Student: The target is YhcF, a GntR-family DNA-binding transcriptional regulator from Bacillaceae.

Target sequence: MTPSFNDDQTIYRQIAHGIENQILGHVFNAEDKLPSLREQALELEVNINTITKSYNVLLDEELIEKRRGLGFFVTSTAYQAILSKRRRQFFETVVPRIKKDMSLLQIETEELVKALIHEQEK

Starting antibody Fv: VH: QVQLVQSGAEVKKPGSSVKVSCKASGGTFKYYAVIWVRQAPGQGLEWMGRIYPGNGLTNYAQKFQGRVTITADKSTTTAYMELSSLRSEDTAVYYCARGVFLFDYIIIRDWGQGTLVTVSS VL: DIQMTQSPSTLSASVGDRVTITCRASQSIIDYLAWYQQKPGKAPKLLIYKASNLHSGVPSRFSGSGSGTEFTLTISSLQPDDFATYYCQQMFLLPFTFGQGTKLEIK

Tutor: All the structures and binding outcomes we discuss are computed rather than measured.

Student: Numbering each chain sequentially, what does heavy F103->G do?

Tutor: Predicted binding is weaker. In the starting design, this CDR-H3 phenylalanine rests against target F5, Q14 and I15. Glycine leaves no side chain to cover that surface, which may be why the model cannot place the antibody reliably. The starting design remains our template.

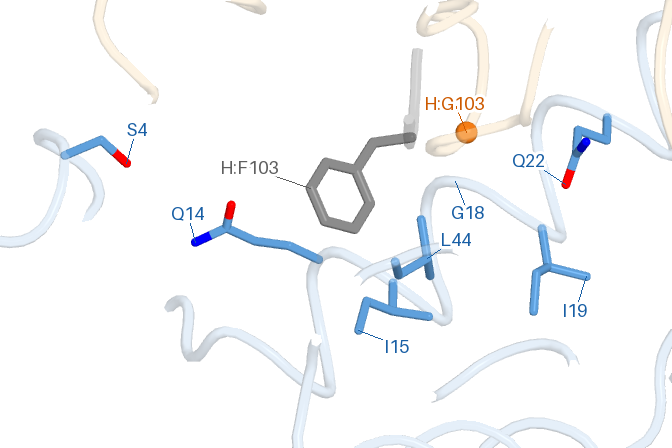
Heavy F103->G near target Q14, I15 and G18, with the old side chain in gray, the new residue in orange and the target in blue. Only one of the repeated predictions is pictured each time, with dashes for its possible hydrogen bonds; some don't hold up in repeat predictions, and the text doesn't count them.

Student: What about heavy N55->R/L102->F?

Tutor: The pair is favored by the calculation and becomes the template. In CDR-H2, N55 hydrogen-bonds to the backbone of target H26 and V27, whereas arginine lies against target N29 and forms a salt bridge with D32. In CDR-H3, phenylalanine keeps the leucine's contact with target P3 and also reaches the hydrophobic I15 and L44.

The neighbors shift too. Heavy F101 trades target V27 for N21, and heavy V100 loosens from target E43. Heavy F103 trades target I15 for H17 and gains a backbone hydrogen bond to N21. Since the mutations come together, neither can take the credit alone.

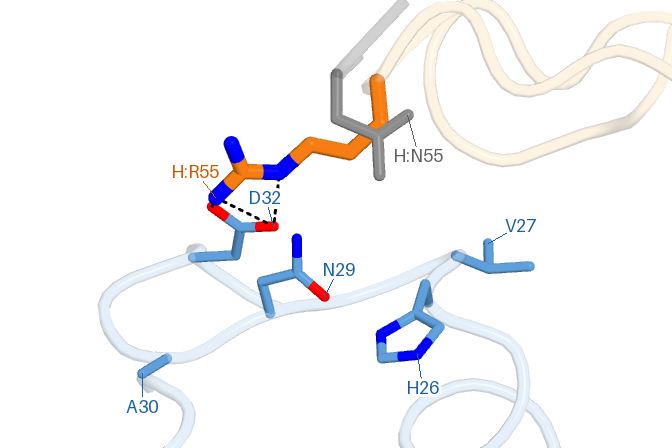
Heavy N55->R beside target V27, N29 and D32.

Student: How does heavy R98->N fare?

Tutor: It is predicted to be deleterious, so we keep R98. This CDR-H3 arginine forms a salt bridge with E43 on a target helix. Asparagine is shorter and uncharged and makes no lasting contact, so losing the charge pair is the likely cost.

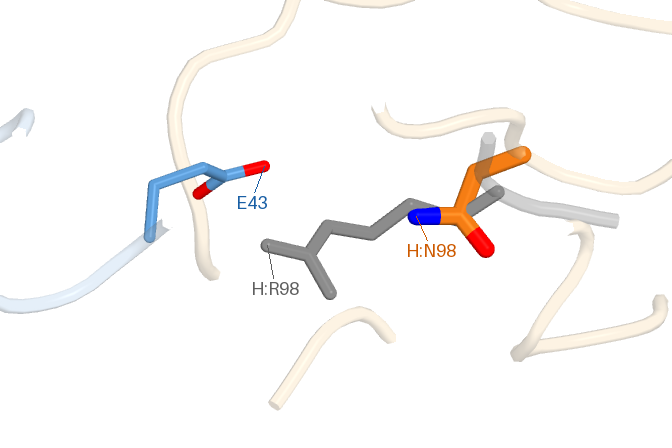
Heavy R98->N with target E43.

Student: And heavy Y31->R?

Tutor: The calculation strongly disfavors it, and no dependable binding arrangement emerges. Y31, in CDR-H1, sits against target F28, L34 and P35. That nonpolar loop surface probably suits an aromatic ring much better than a charged, flexible chain. The tyrosine stays.

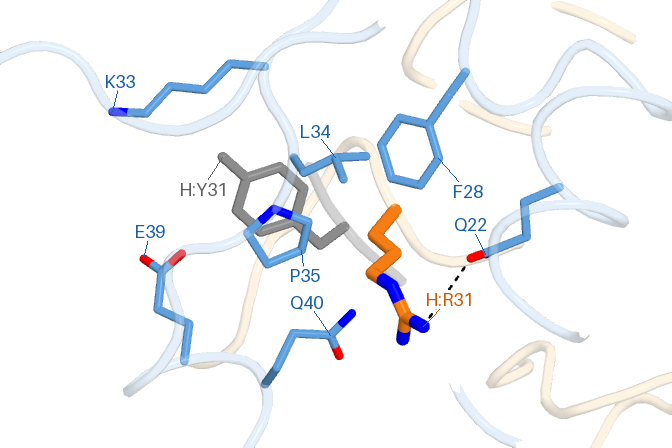
Heavy Y31->R near target F28, L34 and P35.

Student: What happens with heavy V100->I?

Tutor: This one is predicted to be neutral. Valine at this CDR-H3 position only grazes target E43 and L44, and so does isoleucine. The extra carbon apparently finds nothing more to cover, and the template keeps valine.

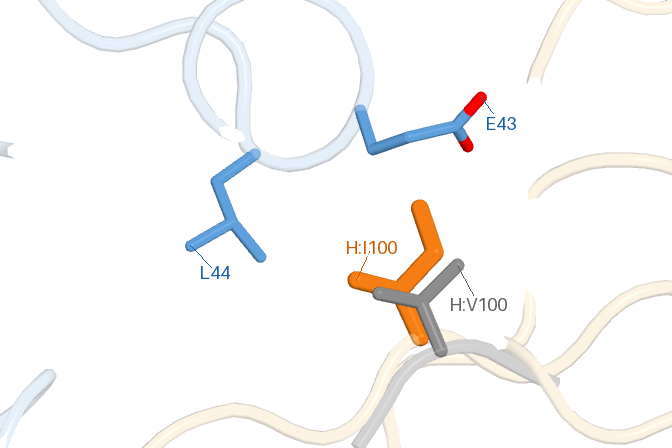
Heavy V100->I beside target E43 and L44.

Student: What does light N53->Q do?

Tutor: Predicted binding is essentially unchanged, and we retain N53. This CDR-L2 asparagine brushes target S4, while glutamine has no persistent partner. Such a marginal contact seems to contribute little.

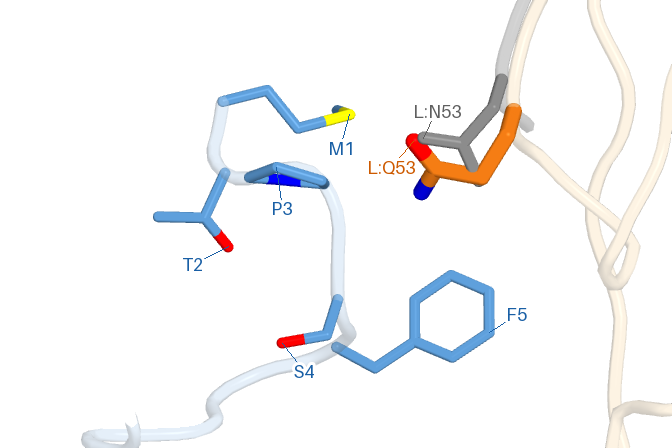
Light N53->Q near target residues M1 through F5.

Student: How about heavy Y31->S/F103->H?

Tutor: This variant is disfavored by the calculation, so neither mutation carries forward. Serine still touches target F28 and P35 but loses L34. Histidine preserves the phenylalanine's contacts with target Q14 and H17, along with the backbone hydrogen bond to N21. Reduced coverage at heavy 31 is a plausible cause, but the more polar ring at heavy 103 could also matter.

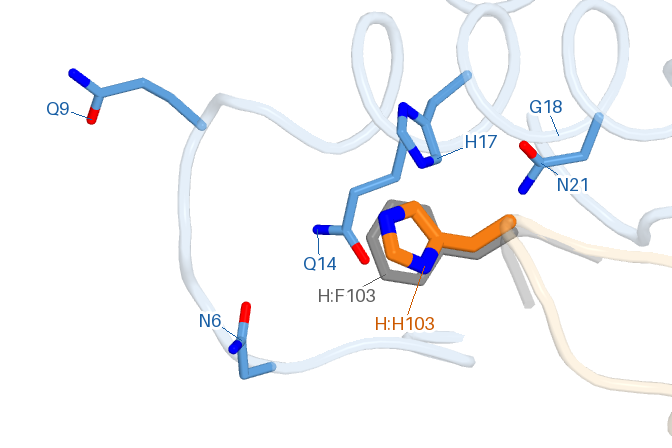
Heavy F103->H among target Q14, H17 and N21.

Student: What comes of heavy F102->L/I106->E?

Tutor: Together they are predicted to be neutral, and the template is unchanged. Leucine holds on to target P3 and L44 but gives up I15. At heavy 106, also in CDR-H3, neither residue engages the target consistently. Leucine therefore looks tolerable at heavy 102. That hints that heavy R55 matters in the earlier gain, though the added glutamate prevents a clean comparison.

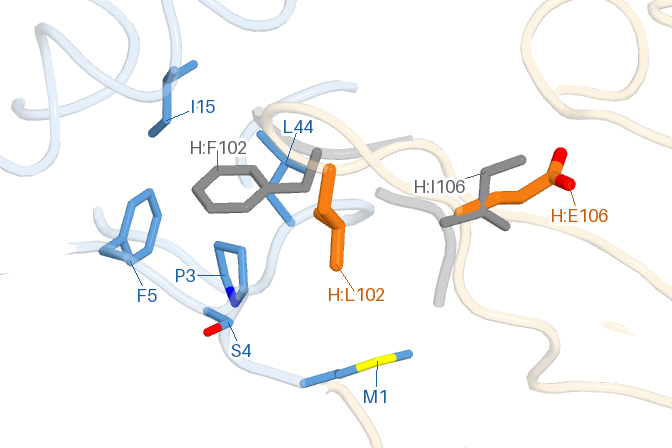
Heavy F102->L/I106->E, with target P3, I15 and L44.

Student: And heavy Y52->L?

Tutor: Predicted binding is much weaker, so Y52 stays. This CDR-H2 tyrosine leans on V27 in a target loop, and with leucine the model finds no convincing placement for the antibody. Hydrophobicity alone seems insufficient here, and the ring's size or flat shape may be needed.

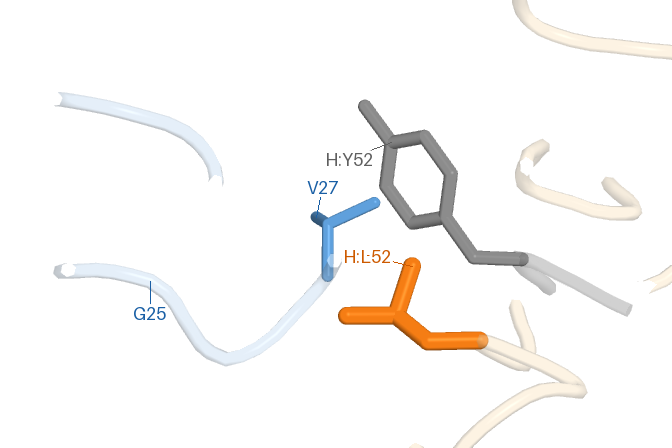
Heavy Y52->L near target G25 and V27.

Student: What is the effect of heavy F102->K?

Tutor: It is predicted to be strongly deleterious, and the modelled complex becomes unreliable. Phenylalanine here nestles against target P3, I15 and L44. Burying a charge among those nonpolar side chains is probably costly, which also fits the apparent tolerance of leucine. We keep F102.

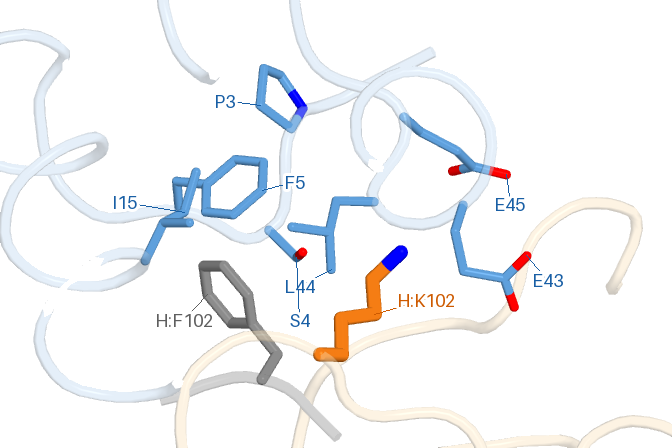
Heavy F102->K near target P3, I15 and L44.

Student: What about heavy R98->K?

Tutor: Predicted binding is stronger, and this variant becomes the template. Lysine forms a salt bridge with target E43, just as arginine does. Taken with the asparagine result, that suggests the position needs a positive charge. The contacts do not explain why lysine is preferred.

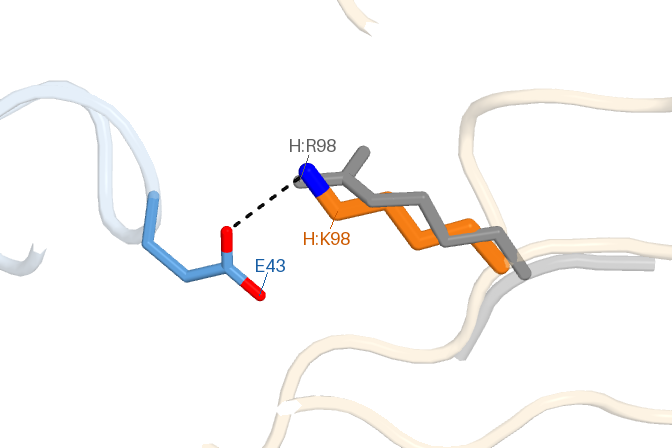
Heavy R98->K with target E43.

Student: How does heavy Y52->N fare?

Tutor: It is heavily disfavored by the calculation, and the template keeps Y52. With a small amide replacing the ring that covers target V27, the antibody again has no trustworthy position. Both a nonpolar and a polar substitute fall far short, which points to the aromatic ring itself.

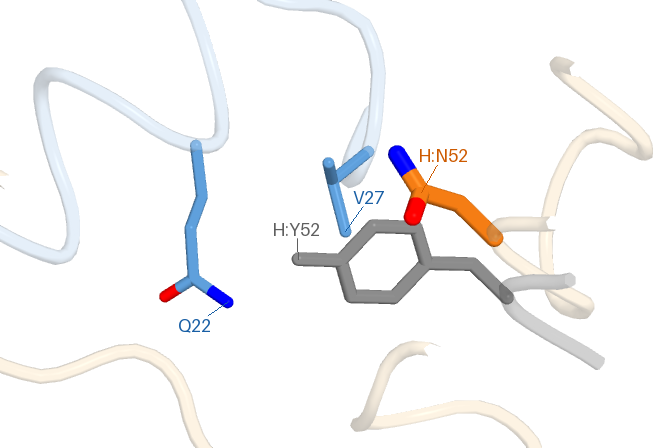
Heavy Y52->N near target Q22 and V27.

Student: What does heavy P53->V do?

Tutor: The mutation is predicted to be beneficial and joins the template. Neither proline nor valine at this CDR-H2 position makes sustained contact with the target, and the differences appear in CDR-H1. Heavy Y31 gains hydrogen bonds to the backbone of target K33 and L34, while heavy T28 moves its hydrogen bond from target E43 to E39. Replacing the rigid proline may let the adjacent loops settle differently.

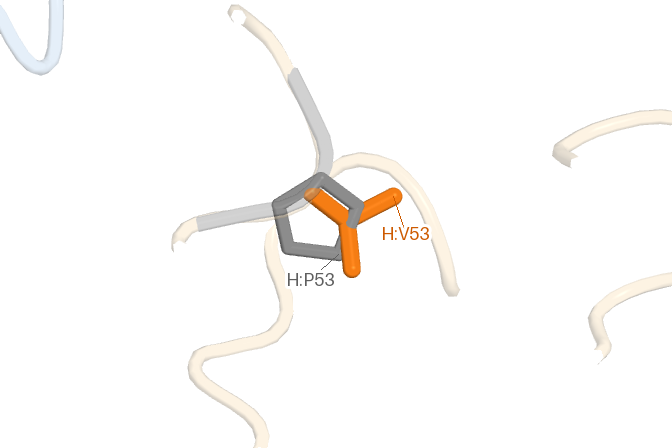
Heavy P53->V, with no target residue close enough to be drawn.

Student: And heavy L57->F?

Tutor: Here predicted binding is weaker, so we retain leucine. In the template, this CDR-H2 residue fits against target V27, whereas phenylalanine only skims target G25. The bulkier ring may not fit the space that leucine occupies.

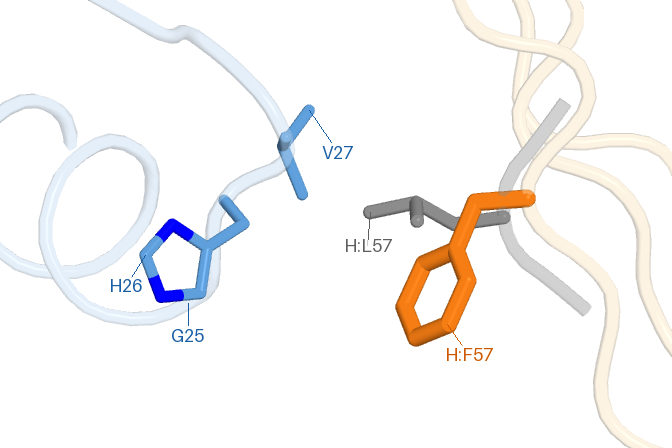
Heavy L57->F near target G25, H26 and V27.

Student: What happens with heavy D104->Y?

Tutor: The calculation disfavors it, and D104 stays. This CDR-H3 aspartate makes only glancing contact with target N21. Tyrosine lies against target H17 and hydrogen-bonds to it, but heavy F101 loses its own contact with target N21. The new interactions may come at the expense of the loop's existing fit.

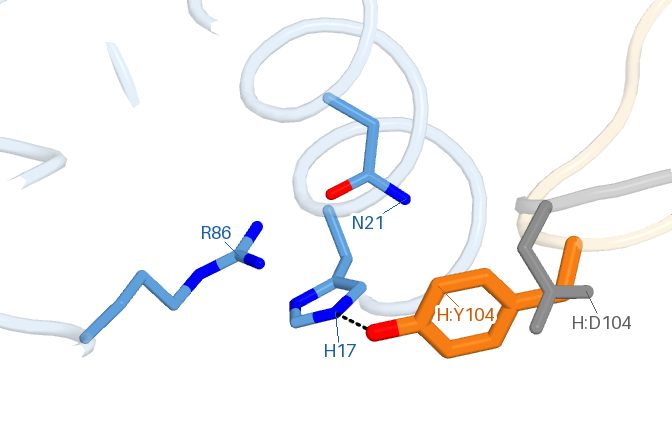
Heavy D104->Y near target H17 and N21.

Student: Which design comes out best overall?

Tutor: It is the template carrying heavy N55->R/P53->V/R98->K/L102->F. Its predicted binding is much stronger than that of the starting design, and its interface is modelled with confidence.

Final sequence: VH: QVQLVQSGAEVKKPGSSVKVSCKASGGTFKYYAVIWVRQAPGQGLEWMGRIYVGRGLTNYAQKFQGRVTITADKSTTTAYMELSSLRSEDTAVYYCAKGVFFFDYIIIRDWGQGTLVTVSS VL: DIQMTQSPSTLSASVGDRVTITCRASQSIIDYLAWYQQKPGKAPKLLIYKASNLHSGVPSRFSGSGSGTEFTLTISSLQPDDFATYYCQQMFLLPFTFGQGTKLEIK

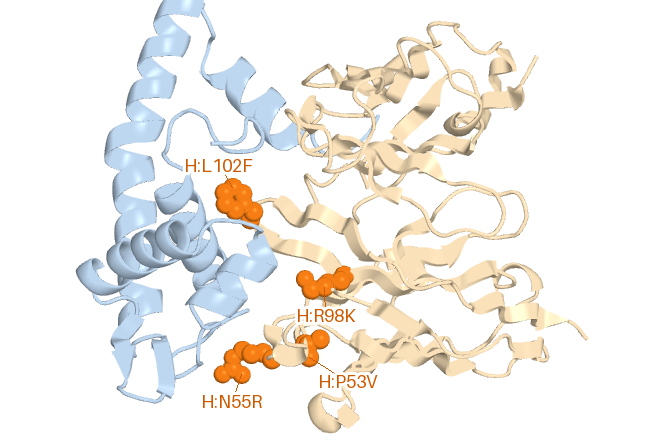
The whole final complex, with the target in pale blue, the antibody in pale orange and the side chains that differ from the start as orange spheres.

Student: So what does this target want from a binder?

Tutor: The predictions favor an interface carried mainly by the heavy chain, with aromatic side chains at its center. In the final model, heavy F101, F102 and F103 spread along the target helix from Q14 to Q22, with heavy F102 on target F5, Q14 and I15. Heavy 102 should be hydrophobic, and heavy 103 does best with phenylalanine among the residues tried. Heavy Y31 covers target F28, L34 and P35, while heavy Y52 and L57 meet target V27.

Around this core, positive side chains pair with target acids: heavy K98 with E43, heavy R55 with D32, and heavy R109 with E45. Of these, only heavy 98 is tested on its own. Valine is preferred to proline at heavy 53, probably through an indirect effect on the loops.

The calculations argue against putting a positive charge at heavy 31 or 102, removing the ring at heavy 52 or 103, or losing the charge at heavy 98. They also disfavor adding bulky rings at heavy 57 or 104, while conservative changes at heavy 100 and light 53 make little difference.